# Designing a minibinder against an AbiEii/AbiGii family protein

The target is a Lacticaseibacillus protein of the nucleotidyl transferase AbiEii/AbiGii toxin family, or possibly one domain of it. Its binding site spans a strand near the N-terminus, neighboring helices and nearby loops.

Target sequence: MVMAYNVETILAEKLESMVARKDLNTRLKDYYDLYLFDKVQIQNINSKTLKAALLATAKLRGTEGSLSSYTATIETLRTDTTLRSLWLKYQERNEYARGIEYAATCDAALDLVNAIGLP

The binder has 73 residues and starts as: ELEFDFNNEFAESELESGGKYARVALSPDDDDPDYVSVYAFVKDGDSTIVYRFPVEKGDKAELREIIARLLAQ

Backbone model:
């Protein structure tokens, strides 16, 4: 079955999941996907649409309180040694992730947040 | 076992059919290590649509067939 998404919607859902759950989000596939979309599609992402999708996702999930701390939360995740260790294990099992630094996945998430200008 | 070598930089490539293009990128599958999740990015006017579908690792023919169908619609 082929699923179809607006690119901003799928990014918003992954960003919201990362920030709302903080270091409890150990689905490193989401970190990989954020990196992938940032590198592959950054020029095709509409920042106003992404911001609107993120606000809608946070409202639907009841996590609007996290919106003011996205940058600070991602910067904290970037230096989390437990998540970095999990990423190394993820890379061992997932050849497409080899050669991608853990910090680069967090930097990709920061690129997206910076593009939309959250508080 | 055959490895998927669709990309030489970021697990991505560009596939063409009928004068249209899809940017294709591979992601690990959530549930089955014998499969990959394919993201296919196709322009639709000013928007980009992302198609997501699983393909068995090494099945380049199925991947190309699905992309050709997506680009023909």
């Amino acid at each position: 079955m082929v699923m179809a998404y607006n690119v901003e919607t799928i990014l918003a859902e992954k960003l919201e999941s990362m920030v709302a759950r903080k270091d409890l989000n150990t689905r490193l596939k989401d970190y990989y996907d954020l990196y992938l979309f940032d590198k592959v599609q950054i020029q095709n992402i509409n920042s106003k649409t992404l911001k609107a999708a993120l606000l809608a996702t946070a409202k639907l999930r009841g996590t609007e309180g996290s919106l003011s701390s996205y940058t600070a939360t991602i910067e904290t995740l970037r230096t989390d040694t437990t998540l970095r260790s999990l990423w190394l294990k993820y890379q061992e099992r997932n050849e497409y992730a080899r050669g991608i630094e853990y910090a680069a996945t967090c930097d990709a998430a920061l690129d997206l947040v910076n593009a939309i200008g959250l508080p | 076992e055959l490895e998927f070598d669709f990309n030489n930089e970021f697990a991505e490539s560009e596939l063409e059919s009928g004068g249209k293009y899809a940017r294709v990128a591979l992601s690990p599958d959530d549930d089955d290590p014998d499969y990959v999740s394919v993201y296919a990015f196709v322009k639709d006017g000013d928007s980009t649509i992302v198609y997501r579908f699983p393909v068995e690792k090494g099945d380049k023919a199925e991947l190309r067939e699905i992309i050709a169908r997506l680009l023909a619609q």

All structures and binding outcomes here come from computer prediction rather than measurement. Each design makes one substitution in the parent sequence, meaning the best binder so far, and is compared with that parent.

## The central sheet and the N-terminal loop

Tyr39, in the binder's third strand, hydrogen-bonds to target Lys29 and Asp33 and packs against Asp33, Leu36 and Phe37. Does Tyr39→Trp give tighter, looser or unchanged binding?

Much looser, by prediction, and the design has no reliable pose. Tryptophan is bulkier and lacks the hydroxyl, so it probably suits neither the space nor the polar partners.

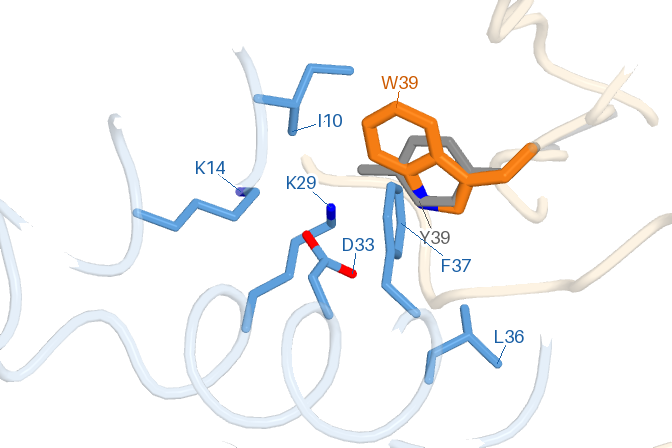
Binder Tyr39→Trp beside target Lys29, Asp33, Leu36 and Phe37, with the old side chain gray, the new one orange and target residues blue. These views use one predicted model apiece and draw its polar contacts as dashes; a bond that most other predictions lack is treated as absent in the text.

Glu3, in the binder's N-terminal loop, has no steady contact with the target. Would Glu3→Pro be preferred over the parent sequence?

No, the parent is predicted to bind better, and the design's placement is uncertain. The contacts offer no explanation, though proline may restrict the backbone unfavorably here.

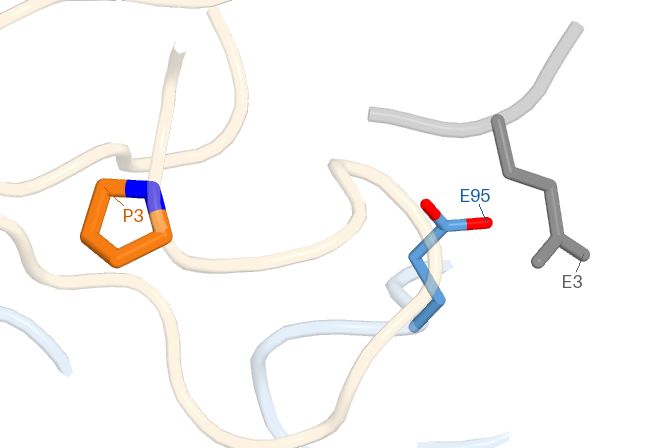
Binder Glu3→Pro, laid onto the earlier design's pose, with target Glu95.

## The strand pairing and the loop contacts

Arg52, in the binder's fourth strand, forms a backbone hydrogen bond with target Met3 and packs against Tyr5. How does Arg52→Glu fare?

It fares far better in the prediction and becomes the parent sequence. Glu52 keeps the backbone pairing and hydrogen-bonds to target Tyr5, while binder Pro28 gains a backbone hydrogen bond to target Lys29 and packing on Tyr90. A negative charge plausibly suits the neighborhood of Lys29 better than a positive one.

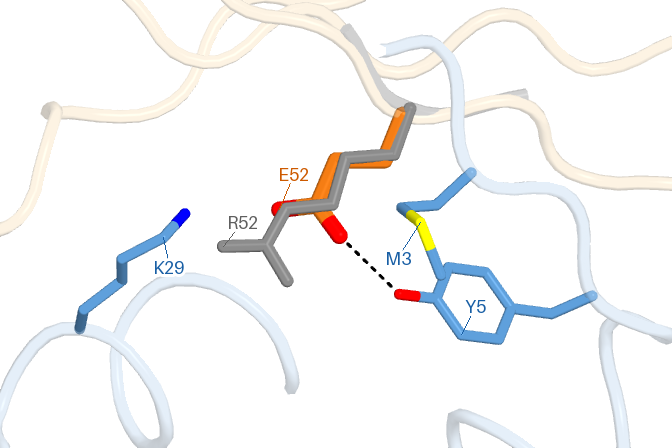
Binder Arg52→Glu with target Met3, Tyr5 and Lys29.

Binder Glu9, a loop residue, rests against target Arg98. Does Glu9→Pro make a stronger binder or a weaker one?

A stronger one, as modelled, so this substitution joins Glu52 in the parent sequence. Pro9 packs on target Tyr96, and binder Pro28 now touches Tyr96 too. Proline rings sit well against aromatic side chains, and this one may also hold the loop in a useful shape.

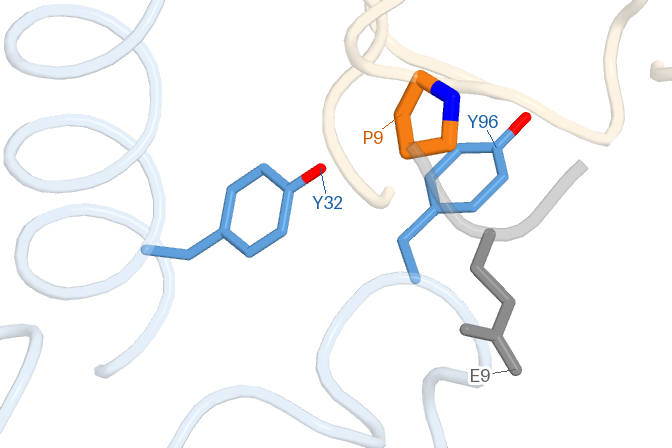
Binder Glu9→Pro near target Tyr32 and Tyr96, with the old binder laid onto the new pose.

Pro28, in the binder's second strand, packs among target Tyr32, Tyr90, Asn94 and Tyr96, and its backbone hydrogen-bonds to Lys29. Is the Pro28→Ala design a stronger binder?

No, it is predicted to be much weaker. Alanine retains the contacts with target Lys29 and Tyr96 but loses the others. A methyl group seems too small for this tyrosine-lined pocket.

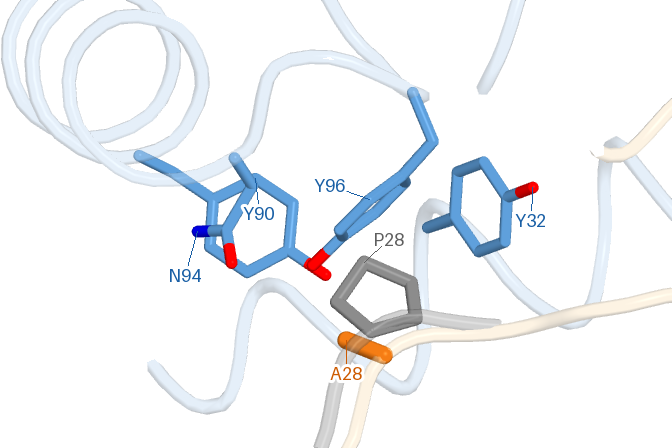
Binder Pro28→Ala among target Tyr32, Tyr90, Asn94 and Tyr96.

Consider Pro9→Val, at the binder loop position that now touches target Tyr96. Does it raise, lower or preserve binding?

It lowers predicted binding. Valine still packs on Tyr96, so the contacts alone do not explain the drop. The constraint that proline places on the backbone may be what is missing.

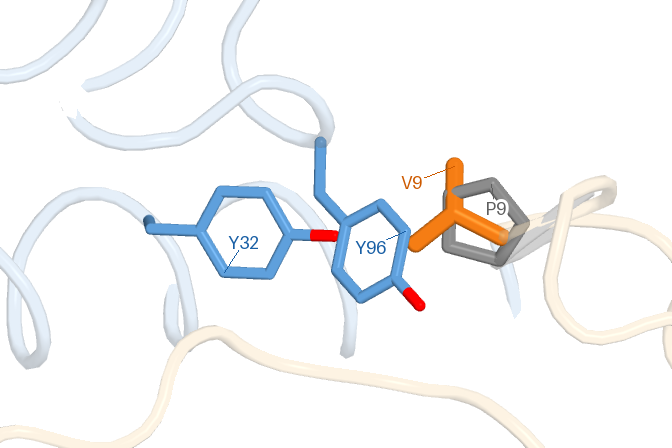
Binder Pro9→Val near target Tyr32 and Tyr96.

Leu15, in the binder's first strand, makes no lasting target contact. Is binding tighter, looser or the same with Leu15→Arg?

About the same, in the model, and the parent stays. Arginine finds no steady partner either, although binder Tyr39 picks up a hydrogen bond to target Lys29. The position probably lies too far from the target to matter much.

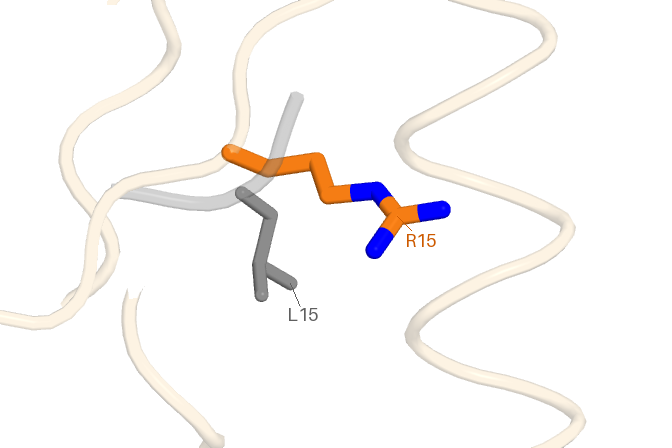
Binder Leu15→Arg, with no target residue close enough to draw.

Binder Pro28 nestles against target Tyr32, Tyr90, Asn94 and Tyr96. Would Pro28→Trp be favored for engaging the target?

No, the prediction strongly favors the parent and gives this design no dependable pose. Tryptophan is probably too large. Taken with alanine, this suggests that the pocket wants proline's compact ring.

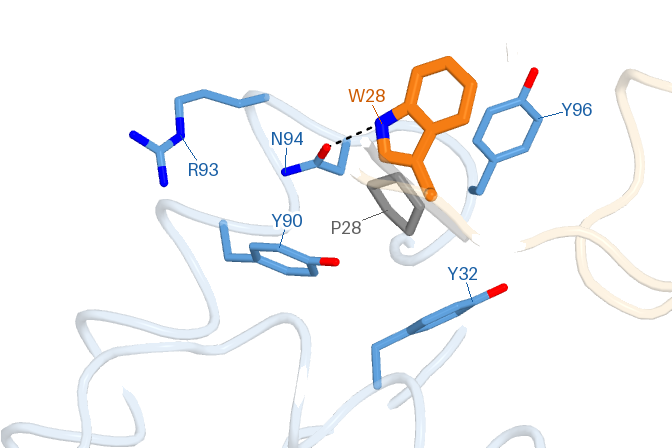
Binder Pro28→Trp among target Tyr32, Tyr90, Arg93, Asn94 and Tyr96.

Asp30, in the loop after the binder's second strand, forms a salt bridge with target Arg27 and packs against Lys29. How does Asp30→Leu compare with the parent?

It is predicted to fare far worse. Leucine makes no steady contact, binder Ser27 stops packing on target Tyr32, and binder Pro28 loses its hydrogen bond to target Lys29. Binder Tyr39 gains a bond to Lys29, but that is not enough. The acidic side chain likely anchors the loop to this positively charged patch.

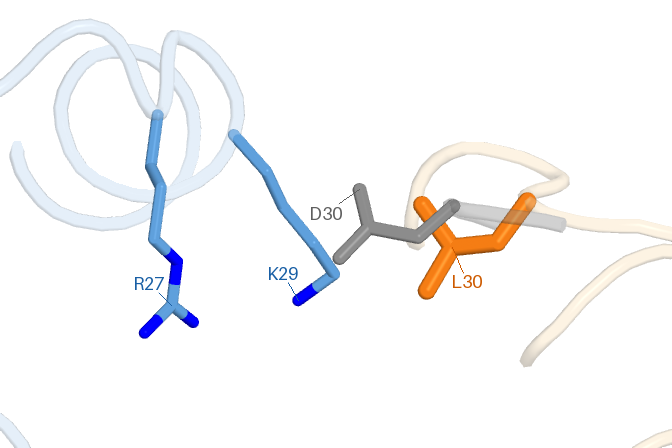
Binder Asp30→Leu beside target Arg27 and Lys29.

Binder Phe6, in the N-terminal loop, hydrogen-bonds through its backbone to target Tyr96. Is the Phe6→Met design stronger or weaker?

Neither; its computed binding is about equal, and the parent is kept. The hydrogen bond survives, though binder Phe10 loses contact with target Lys39. A bond made by the backbone can plausibly tolerate a different hydrophobic side chain.

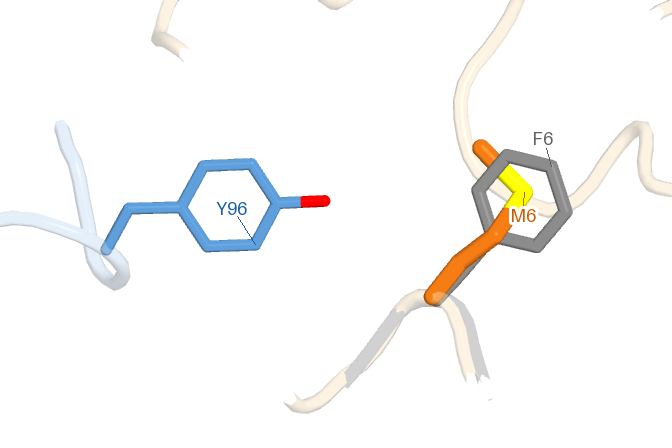
Binder Phe6→Met beside target Tyr96.

Val50, in the binder's fourth strand, pairs backbone to backbone with target Tyr5 and packs on Phe37. Does Val50→Phe make a stronger binder?

No, a far weaker one is predicted, with no trustworthy pose. Valine is compact and favors strands, whereas a phenyl ring probably crowds the space between the target's strand and helix and disrupts the pairing.

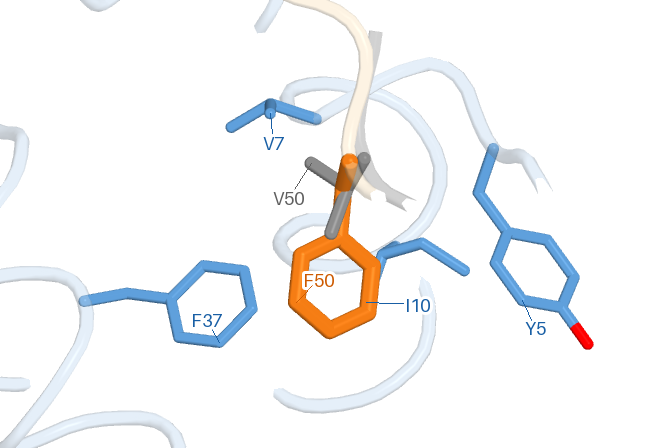
Binder Val50→Phe with target Tyr5, Val7, Ile10 and Phe37.

Consider Pro9→Phe, which replaces the binder ring lying against target Tyr96 with an aromatic one. Does it raise, lower or preserve binding?

It lowers binding in the model. Phe9 still touches Tyr96, and binder Glu12 gains contact with target Val40, but binder Phe10 loses target Ile100. Since both valine and phenylalanine reach Tyr96 yet fall short, proline's advantage likely lies in shaping the loop.

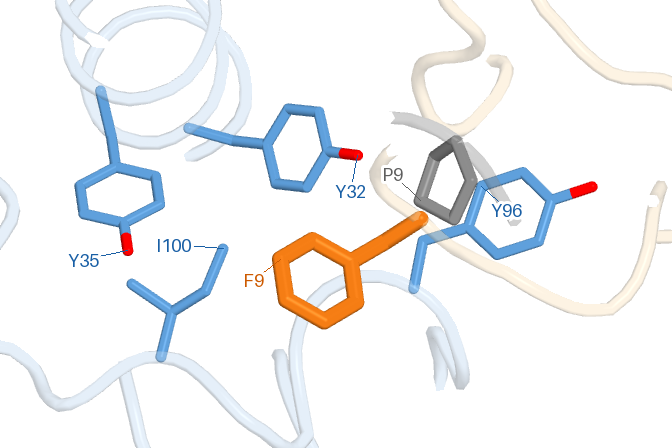
Binder Pro9→Phe near target Tyr32, Tyr35, Tyr96 and Ile100.

## The sheet across the target's helix

The binder's own Tyr35, in its third strand, has no consistent target contact. Does Tyr35→Ala tighten binding, loosen it or leave it alone?

Predicted binding stays about the same, so the parent stands. Alanine makes no steady contact either, suggesting that this aromatic ring contributes little to the interface.

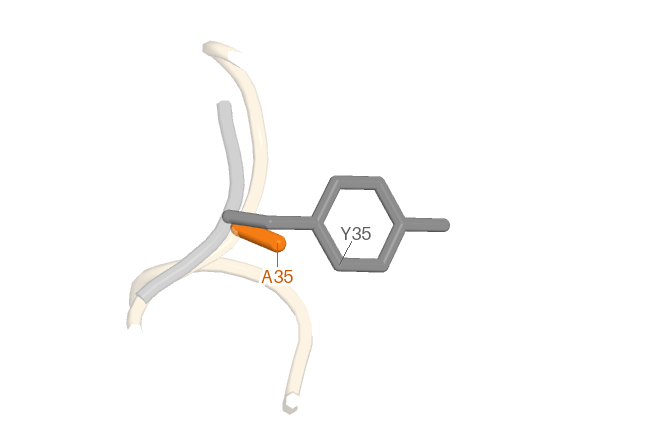
Binder Tyr35→Ala, with no target residue near enough to show.

Arg23, in the binder's second strand, packs on target Val40 and hydrogen-bonds to its backbone. Would Arg23→Thr be preferred over the parent?

No; neither is predicted to bind better, and the parent remains. Threonine only grazes target Gln41. Binder Glu12 gains contact with target Val40, while target Lys29 trades its hydrogen bond with binder Pro28 for one with Tyr39 and a salt bridge with Glu52. These shifts may offset the loss, or arginine's contacts may simply be worth little.

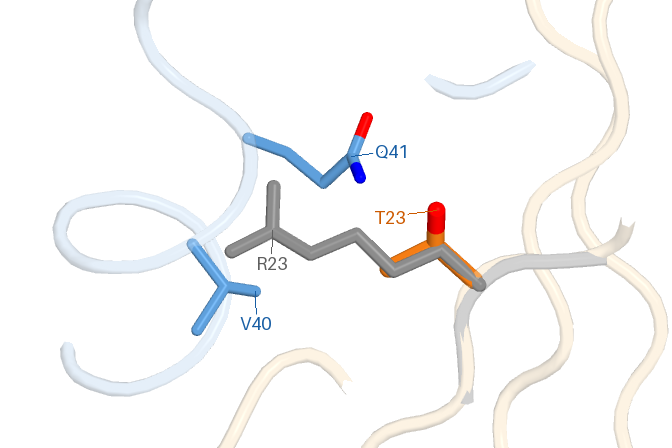
Binder Arg23→Thr beside target Val40 and Gln41.

In the current parent, binder Tyr39 hydrogen-bonds to target Asp33 and packs against Asp33, Leu36 and Phe37. How does Tyr39→His fare?

Far worse, according to the model, which cannot place the design with confidence. Histidine is aromatic and can hydrogen-bond, but it is probably too short to reach Asp33 while covering the hydrophobic surface.

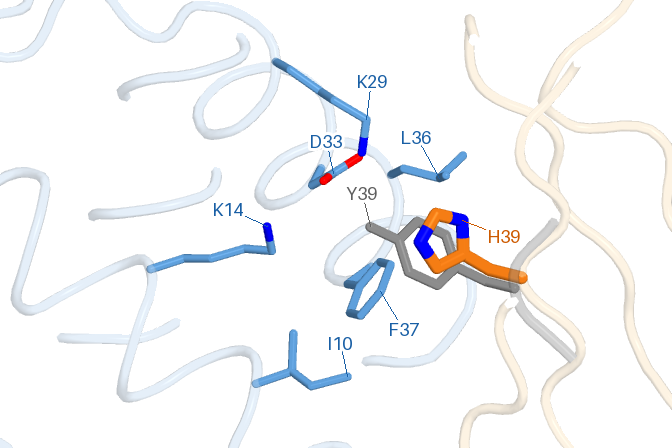
Binder Tyr39→His near target Lys29, Asp33, Leu36 and Phe37.

Tyr39→Leu puts a purely hydrophobic side chain in that same binder position facing target Asp33, Leu36 and Phe37. Is the design stronger or weaker?

Much weaker, by prediction. Leucine touches only Phe37. New salt bridges, from binder Glu52 to target Lys29 and from binder Lys57 to target Glu95, do not compensate. With tryptophan and histidine also falling far short, the site appears to need tyrosine's combination of size, ring and hydroxyl.

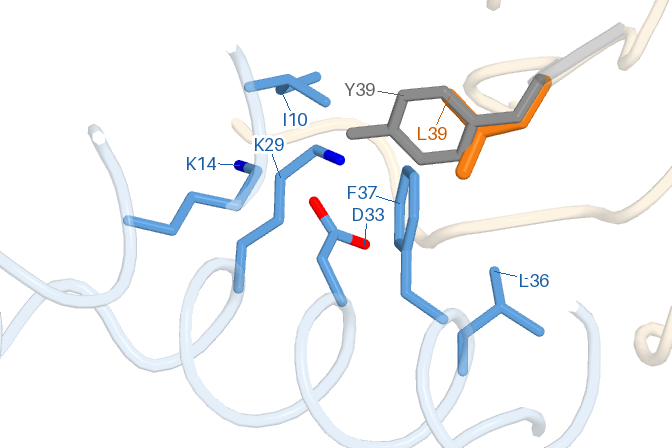
Binder Tyr39→Leu near target Lys29, Asp33, Leu36 and Phe37.

Phe41, in the binder's third strand, packs against target Phe37, Val40 and Gln41. Is the Phe41→His design a stronger binder?

No, its computed binding is far weaker. Histidine keeps those neighbors and adds a hydrogen bond to Gln41. Binder Glu52 gains packing on target Tyr5 and binder Lys57 forms a salt bridge with target Glu95, while binder Pro28 loses target Tyr90. Despite the added contacts, a smaller, polar ring is likely a poor match for this largely hydrophobic patch.

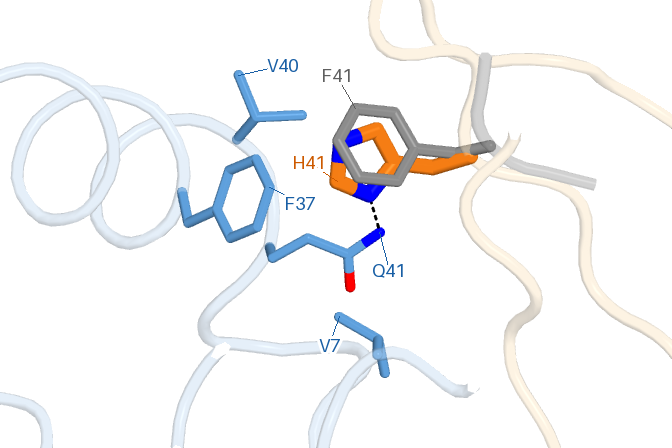
Binder Phe41→His with target Val7, Phe37, Val40 and Gln41.

Consider Arg23→Glu, reversing the charge of the binder residue that packs on target Val40 and bonds to its backbone. Does it raise, lower or preserve binding?

It roughly preserves predicted binding, leaving the parent unchanged. Glutamate hydrogen-bonds to target Gln41 instead, and binder Tyr39 gains contact with target Ile10. As arginine, threonine and glutamate perform alike, charge seems unimportant here.

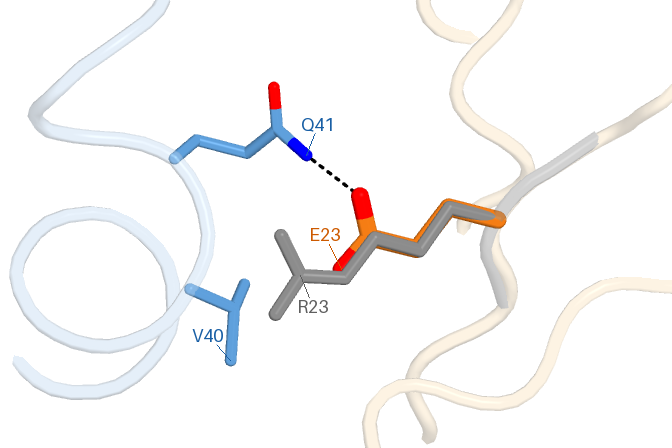
Binder Arg23→Glu beside target Val40 and Gln41.

## The resulting binder

The best design overall carries Arg52→Glu and Glu9→Pro. It is predicted to bind far better than the starting design, and its interface is modelled with confidence.

Final sequence: ELEFDFNNPFAESELESGGKYARVALSPDDDDPDYVSVYAFVKDGDSTIVYEFPVEKGDKAELREIIARLLAQ

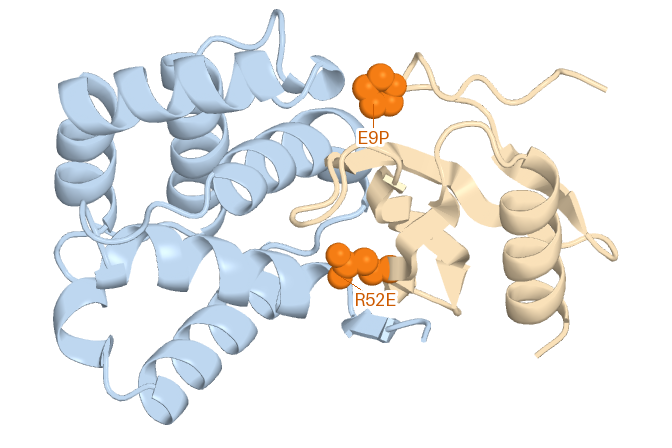
The whole final complex, with the target pale blue, the binder pale orange and the side chains that differ from the start as orange spheres.

## What does this target want from a binder?

The predictions favor a binder strand whose positions 48, 50 and 52 pair through the backbone with target Val7, Tyr5 and Met3. Position 50 does better with compact valine than with phenylalanine. Position 52, near target Tyr5 and Lys29, does far better with glutamate than with arginine.

Against the target's helix, they favor tyrosine at binder position 39, bonding to target Asp33 while covering Leu36 and Phe37, and a hydrophobic phenylalanine at binder position 41. Around the target's tyrosines, they favor prolines at binder positions 28 and 9. At binder position 30, they favor aspartate facing target Arg27 and Lys29.

Binder positions 6, 15, 23 and 35 tolerate the substitutions tried, with no predicted gain. The changes to avoid are resizing the side chains at binder positions 28 and 39, enlarging 50, making 41 polar, making 30 hydrophobic, replacing Pro9 with valine or phenylalanine, and putting proline at position 3. In these predictions, a side chain's fit to its surroundings appears to matter more than extra contacts gained elsewhere.